# Substitutions in a minibinder against CutA

The target is the divalent-cation tolerance protein CutA from Verrucomicrobiota.

Target sequence: MAANPTTDGVLVAWTTLPTREEADQLAAGAVAARLAACAQVEGPVRSHYVWEGQAQAEDEYRITFKLTATQEPILRTWVHSRHPYAVPQWLAVPATHVSPAYQAWILGVR

Starting binder sequence: DKREYYFKELMEEVKDQIPEEYKDDVKEISKLAIKAYREKSEKLKKEAREVIEKFIEKIGDNNFLYHLMLLIIAIFLN

The predicted pose of the binder on its target:
Amino acid sequence: MAANPTTDGVLVAWTTLPTREEADQLAAGAVAARLAACAQVEGPVRSHYVWEGQAQAEDEYRITFKLTATQEPILRTWVHSRHPYAVPQWLAVPATHVSPAYQAWILGVR
Amino acid sequence: DKREYYFKELMEEVKDQIPEEYKDDVKEISKLAIKAYREKSEKLKKEAREVIEKFIEKIGDNNFLYHLMLLIIAIFLN
């Protein structure tokens, strides 16, 4: 997919951090810098995965961002530049439907 | 440096989204901001912010280049 879509759609993106304080700071910073319309912190979540052949389990805190396609590569870069993990989670998906008033709000706070 | 690394990676990804007429401006702004960051110079940071403000006046807001300028401020000049 090209990085600059023909319309500025709404995306949902996620990352996780090891502490609530780090998640709150990152979420607040992203919104203050106008890199996302909203950043919601939730957790703890229990992450299970395999790393270097070993089963891992740990508590993490998830940030859910609401943003536009234009903002996404910018927010992605900002998050990666300060994320405490060497390989942070980053996923972004398009919203297939957004309530009109909510969409207008997201576009207006850019 | 982690900030410079991810910024360089972004710039390679989006190079075709930068209009030809602004490529020199973006390059010079990036060089100044990175220099200000590396030197920890509040004087250079102020200079970079002023250059960015003038550039934003020219390009307007709510476009890709505007958001790129916000990123430069957030990762190099704060």

Nothing here is measured in a lab: the structures are predicted, and each outcome is judged from the modelled interface.

## E13→R and L71→W

In the starting binder, which is the first parent sequence, E13 on helix 1 forms a salt bridge with target R76, and L71 on helix 4 rests against target I74, T77 and W78. With both replaced, the variant ranks far lower and is dropped. It cannot be placed on CutA with any confidence. Charge repulsion at position 13 and excess bulk at 71 are both plausible causes.

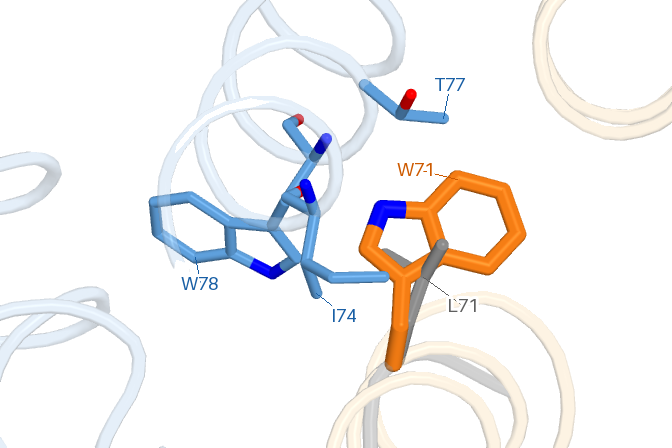
L71→W laid onto the parent pose beside target I74, T77 and W78, with the old side chain gray, the new one orange and target residues blue. In every panel, a dashed line is a polar contact in that particular model; the text follows the consensus of the predictions, so the two can differ.

## Q17→W and I75→W

Binder Q17 on helix 1 has no lasting contact with CutA, while I75 on helix 4 lies against target W78. The double tryptophan variant is a poorer predicted binder and is not kept. W17 reaches target A2 through P5, T70 and P73, hydrogen bonding to the A2 backbone, and W75 covers target T77, W78 and S81. The binder shifts, however, and its K2 loses a hydrogen bond to the target H83 backbone. The added packing may not repay that displacement.

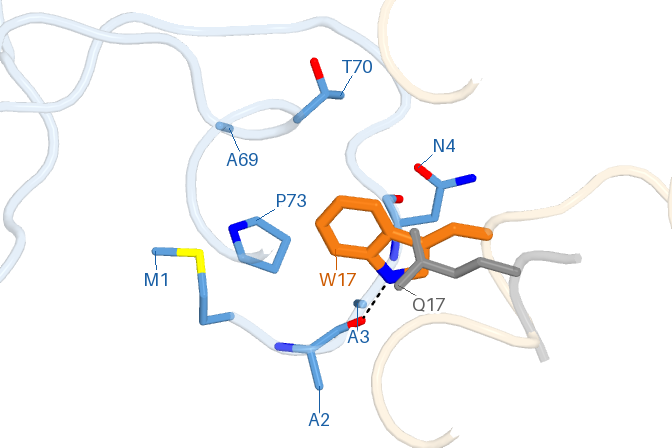
Q17→W with target M1 through N4, A69, T70 and P73.

## N62→S and L68→Y

The binder's loop residue N62 leans on target R110, and L68 on helix 4 meets target I74. Predicted affinity is lower with this pair, so the parent sequence stands. S62 and Y68 only graze those partners, and binder H67 also loses touch with I74. Looser packing is the likely cost, though neither substitution is tested alone.

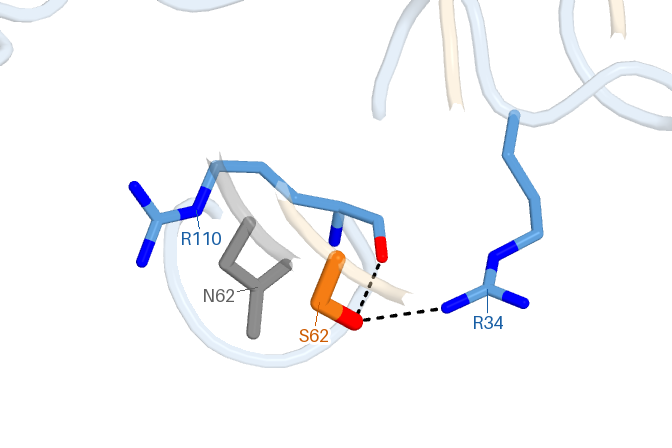
N62→S with target R34 and R110.

## K2→I

At the start of helix 1, binder K2 sits against target S81 and hydrogen bonds to the backbone of target H83. The modelled interaction gets weaker with isoleucine, and lysine stays. I2 merely brushes target H80 and S81. Its short, branched side chain has no hydrogen bond donor, which probably accounts for the loss.

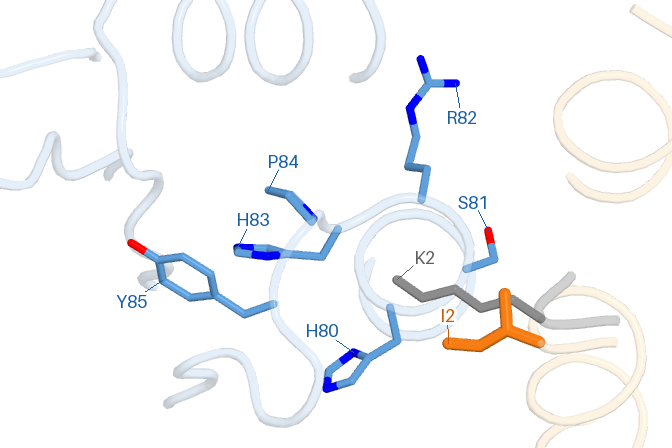
K2→I with target H80 through Y85.

## L71→W

This variant changes only binder L71, the helix 4 leucine that contacts target I74, T77 and W78. It ranks far below the parent sequence and is discarded. W71 keeps those partners and adds hydrogen bonds to T77 and the I74 backbone. Some packing appears elsewhere, but binder H67 comes away from target T70 and I74, and binder R3 from target S81. The large indole seems to fit only at the expense of other contacts.

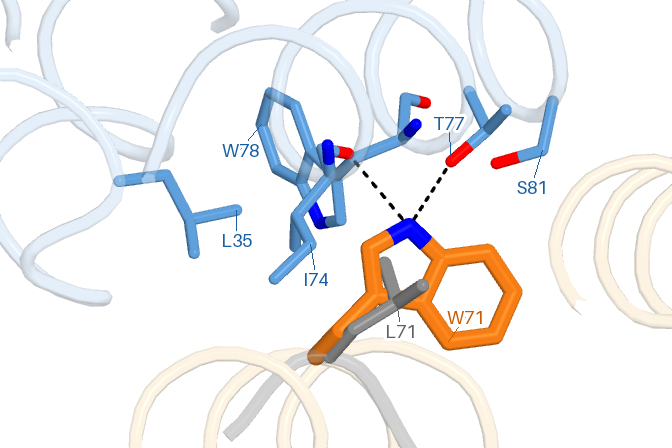
L71→W with target L35, I74, T77, W78 and S81.

## R3→A and H67→F

Binder R3 on helix 1 touches target S81 and lies near the like charge of target R82. H67 on helix 4 contacts target T70, I74 and R110. Replacing both gives a far poorer predicted binder, which is set aside. No reliable placement emerges, so there are no contacts to explain the drop or assign it to either substitution.

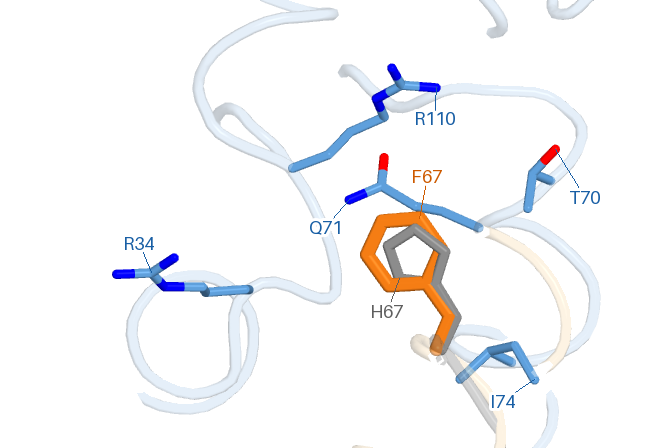
H67→F laid onto the parent pose, with target R34, T70, Q71, I74 and R110.

## L70→V and L71→K

On helix 4, binder L70 skims target A33, R34 and L35, while L71 nestles against target I74, T77 and W78. Predicted affinity falls sharply, and both leucines remain. The variant's position on CutA is uncertain. Burying a charged lysine against a largely nonpolar patch is a likely penalty, and valine's low helix propensity may add to it.

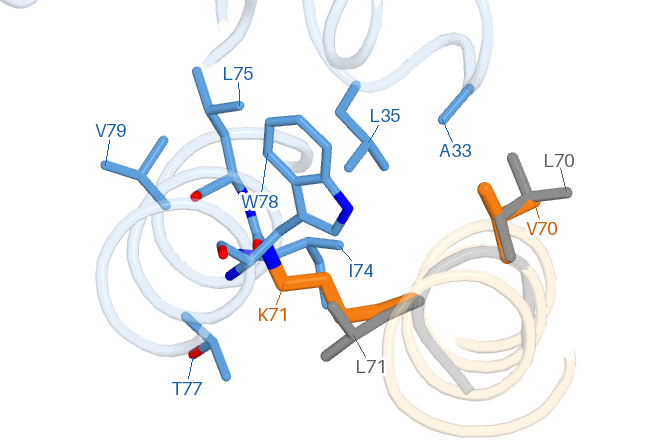
L70→V and L71→K laid onto the parent pose, with target residues including A33, L35, I74, T77 and W78.

## K2→H

Histidine takes the place of binder K2, which contacts target S81 and bonds to the target H83 backbone. The variant ranks lower and goes no further. H2 makes only glancing contact with S81 and lacks the hydrogen bond, although binder F64 picks up target T70. Histidine can donate a hydrogen bond, but presumably lacks the reach to do so here.

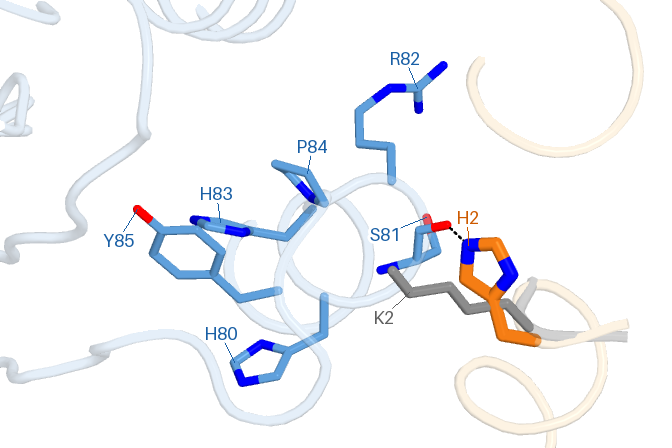
K2→H with target H80 through Y85.

## R3→P and H67→Y

These substitutions replace binder R3, next to target S81 and R82, and binder H67, which lies against target T70, I74 and R110. The variant is a better predicted binder and becomes the parent sequence. P3 still touches S81 without placing a positive charge near R82, and proline is often tolerated in a helix's first turn. Y67 keeps the histidine's partners and adds target Q71. Charge relief, broader packing or both could be responsible.

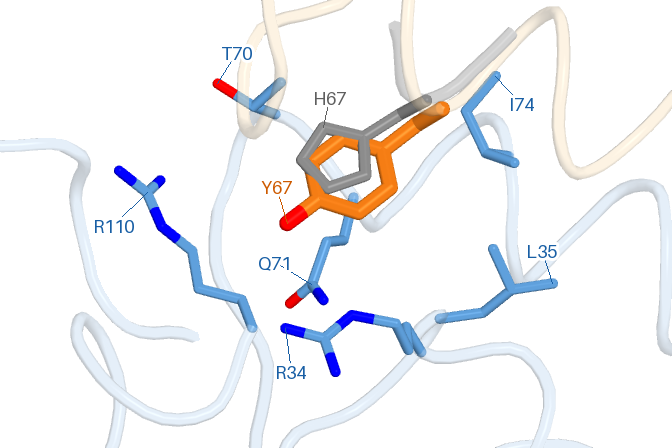
H67→Y with target R34, L35, T70, Q71, I74 and R110.

## L68→F

Binder L68 on helix 4 makes a nonpolar contact with target I74. Phenylalanine leaves predicted affinity about the same, so the parent sequence keeps leucine. F68 meets the same isoleucine and finds no new partner, suggesting that the site has room for a ring but little use for one.

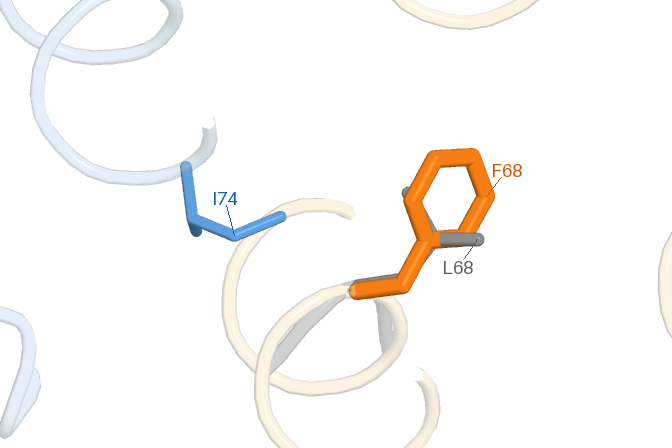
L68→F with target I74.

## E13→L and Y67→I

Binder E13 pairs with target R76, and binder Y67 spreads over target T70, Q71, I74 and R110. With aliphatic residues at both positions, the variant ranks far lower and is rejected. It has no dependable modelled pose. Leucine cannot form the salt bridge, and branched isoleucine may be a poor stand-in for a flat ring, but their shares of the loss are unknown.

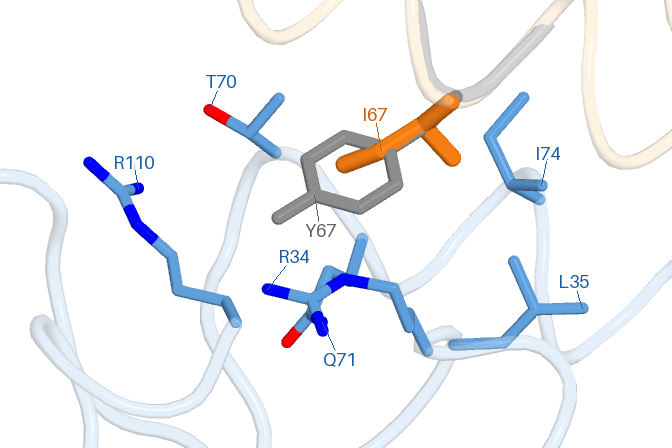
Y67→I laid onto the parent pose, with target R34, L35, T70, Q71, I74 and R110.

## Y67→F and L70→M

In the parent sequence, Y67 contacts target T70, Q71, I74 and R110, and L70 now rests on target L35. The modelled interaction is essentially unchanged, and neither substitution is carried forward. F67 trades R110 for target R34, and M70 lightly touches target A33 and L35. R110 instead hydrogen bonds to binder N63 and the backbone of binder G60. The tyrosine hydroxyl appears dispensable here, so phenylalanine alone is an unlikely explanation for the earlier drop alongside R3→A.

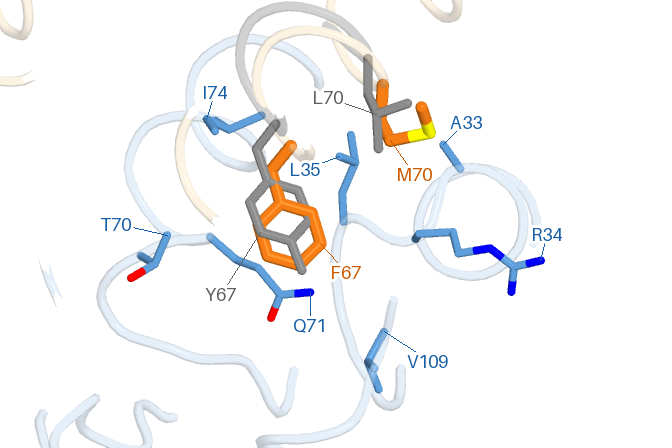
Y67→F and L70→M with target A33, R34, L35, T70, Q71, I74 and V109.

## V14→I and F64→L

Binder V14 on helix 1 makes no consistent contact with CutA, and F64 on helix 4 lies against target I74. Predicted affinity is higher, and both substitutions enter the parent sequence. I14 still has no regular partner on the target, and L64 still meets I74, so the contacts do not explain the gain. A subtle improvement in fit, within the binder or against the target, is possible.

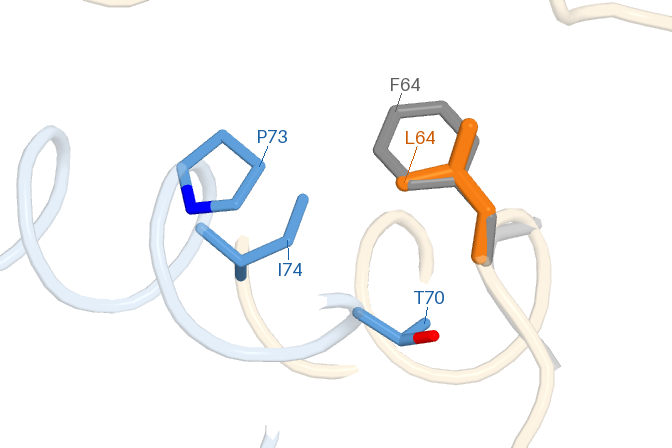
F64→L with target T70, P73 and I74.

## K2→N and N78→S

Binder K2 touches target S81 and bonds to the target H83 backbone, while the binder's last residue, N78, only brushes target R82. This variant is a poorer predicted binder, leaving the parent sequence in place. N2 grazes target H80 and S81 without the hydrogen bond, and S78 has no stable contact. The earlier K2 substitutions point to the missing lysine, although a contribution from S78 cannot be excluded.

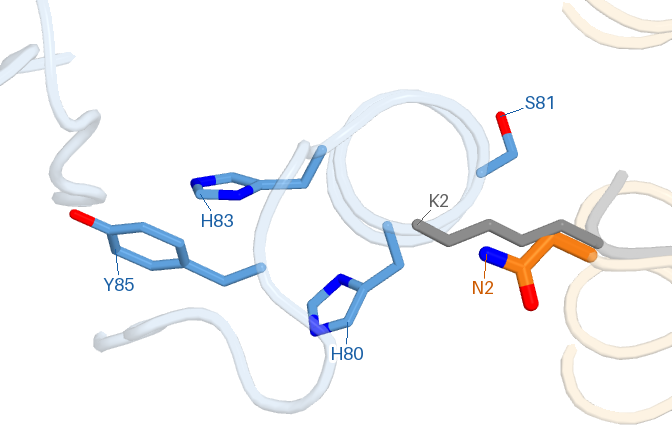
K2→N with target H80, S81, H83 and Y85.

## E13→R and I75→V

Binder E13 supplies the salt bridge to target R76, and binder I75 sits on target W78. The modelled interaction gets much weaker, and the variant is dropped. R13 puts a positive charge close to R76, whereas the smaller V75 still reaches W78. Turning attraction into repulsion is the likelier cause. Every variant lacking E13 ranks far lower, though each also carries a second substitution.

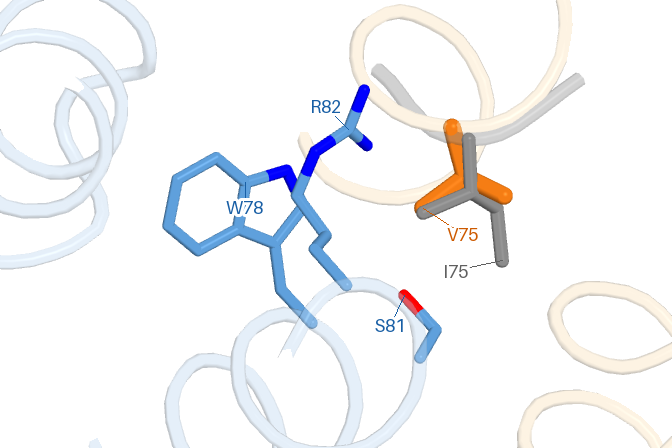
I75→V with target W78, S81 and R82.

## P3→T and Y67→Q

In the current parent sequence, P3 touches target S81, and Y67 covers target T70, Q71 and I74. The variant ranks about level with it and is not adopted. T3 retains S81, and Q67 retains Q71 and I74. Binder L64 loses I74, but binder Y66 gains target R110 and the backbone of binder A74 bonds to target R82. These changes may offset one another, and a ring at 67 does not seem essential.

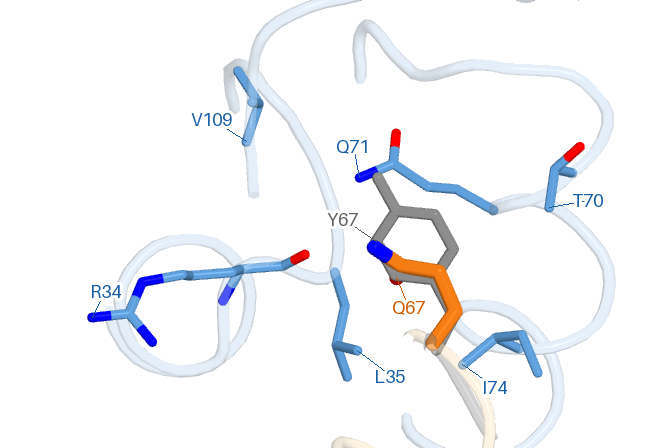
Y67→Q with target R34, L35, T70, Q71, I74 and V109.

## Y67→W

Here the only change is to binder Y67, which lies across target T70, Q71 and I74. Predicted affinity is far lower with tryptophan, so tyrosine stays. W67 adds target R34 and R110, and binder N63 and Y66 also engage R110, while binder L64 loses I74. The contacts do not account for so large a drop, since the glutamine variant tolerates that same loss. The indole may simply be too bulky.

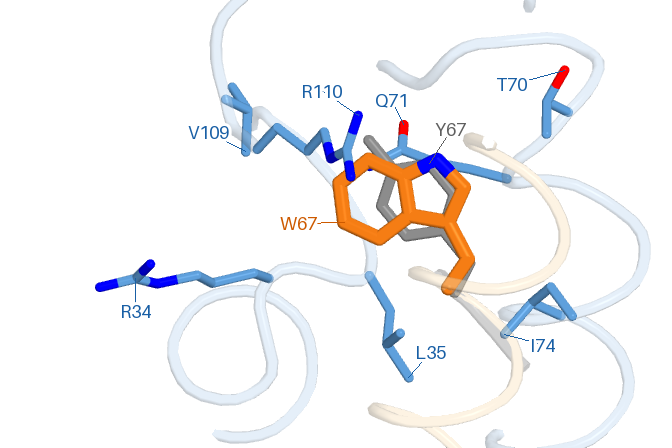
Y67→W with target R34, L35, T70, Q71, I74, V109 and R110.

## L70→Q

Binder L70 on helix 4 now lies against the target's loop residues R34 and L35. With glutamine, the variant ranks higher and becomes the parent sequence. Q70 only skims target A33 and L35, but binder L10 gains target I74, and binder N63 and the G60 backbone hydrogen bond to target R110. A polar residue at this edge may let the binder settle more favorably. The same R110 bonds appear in the Y67→F and L70→M variant without a gain, so they may be only part of the reason.

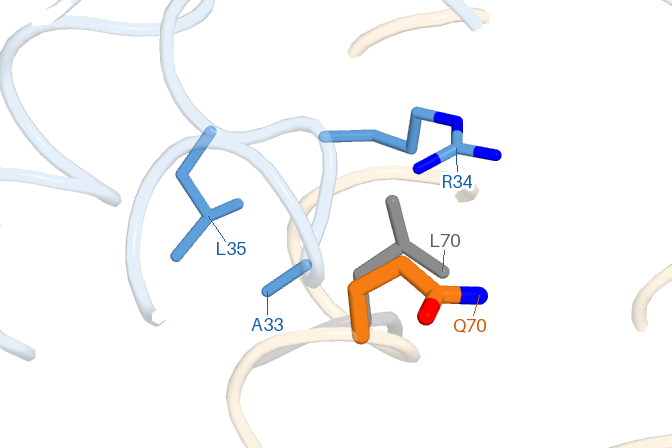
L70→Q with target A33, R34 and L35.

## The design with R3→P, V14→I, F64→L, H67→Y and L70→Q

The best design overall carries these five substitutions. It ranks far higher than the starting binder, and its interface is predicted with confidence.

Final binder sequence: DKPEYYFKELMEEIKDQIPEEYKDDVKEISKLAIKAYREKSEKLKKEAREVIEKFIEKIGDNNLLYYLMQLIIAIFLN

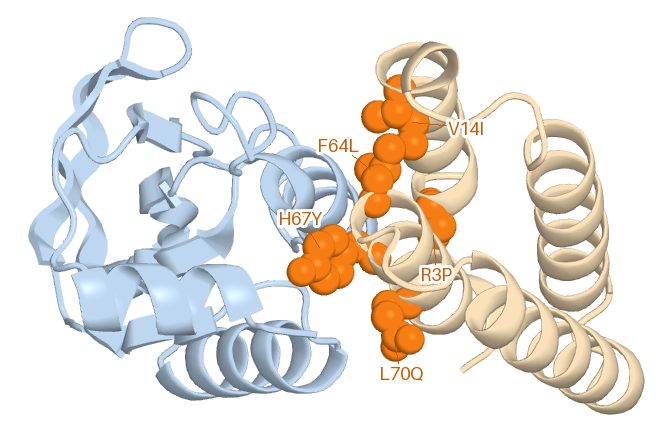
The whole final complex, with CutA pale blue, the binder pale orange and the side chains that differ from the start as orange spheres.

## What the predictions favor against CutA

The predictions favor medium-sized nonpolar side chains against the target helix bearing P73, I74, T77 and W78. Binder L10, L64, L68 and L71 gather around target I74, and binder L71 and I75 cover target W78. Phenylalanine is tolerated at binder position 68. Position 71 is best left as leucine: tryptophan alone sharply lowers predicted affinity, as does lysine paired with L70→V.

On helix 1, the favored designs keep a long hydrogen bond donor, K2, for the target H83 backbone, and an acid, E13, opposite target R76. Variants with isoleucine, histidine or asparagine at 2, or arginine or leucine at 13, all rank lower. Between them, binder Y6 rests on target H80, and a small uncharged residue at 3, proline or threonine, appears to suit target S81.

Near the target's C-terminus, the predictions favor tyrosine at binder position 67 and glutamine at 70. In the final model, Y67 contacts target L35, T70, Q71 and I74 and bonds to the target V109 backbone, while binder G60, N63 and Y66 hold target R110. Phenylalanine and glutamine can serve at 67 in some combinations, but tryptophan is strongly disfavored, as is isoleucine paired with E13→L. Bulk added for the sake of more contact is best avoided, since every variant that introduces a tryptophan is a poorer predicted binder, even when it touches more of CutA.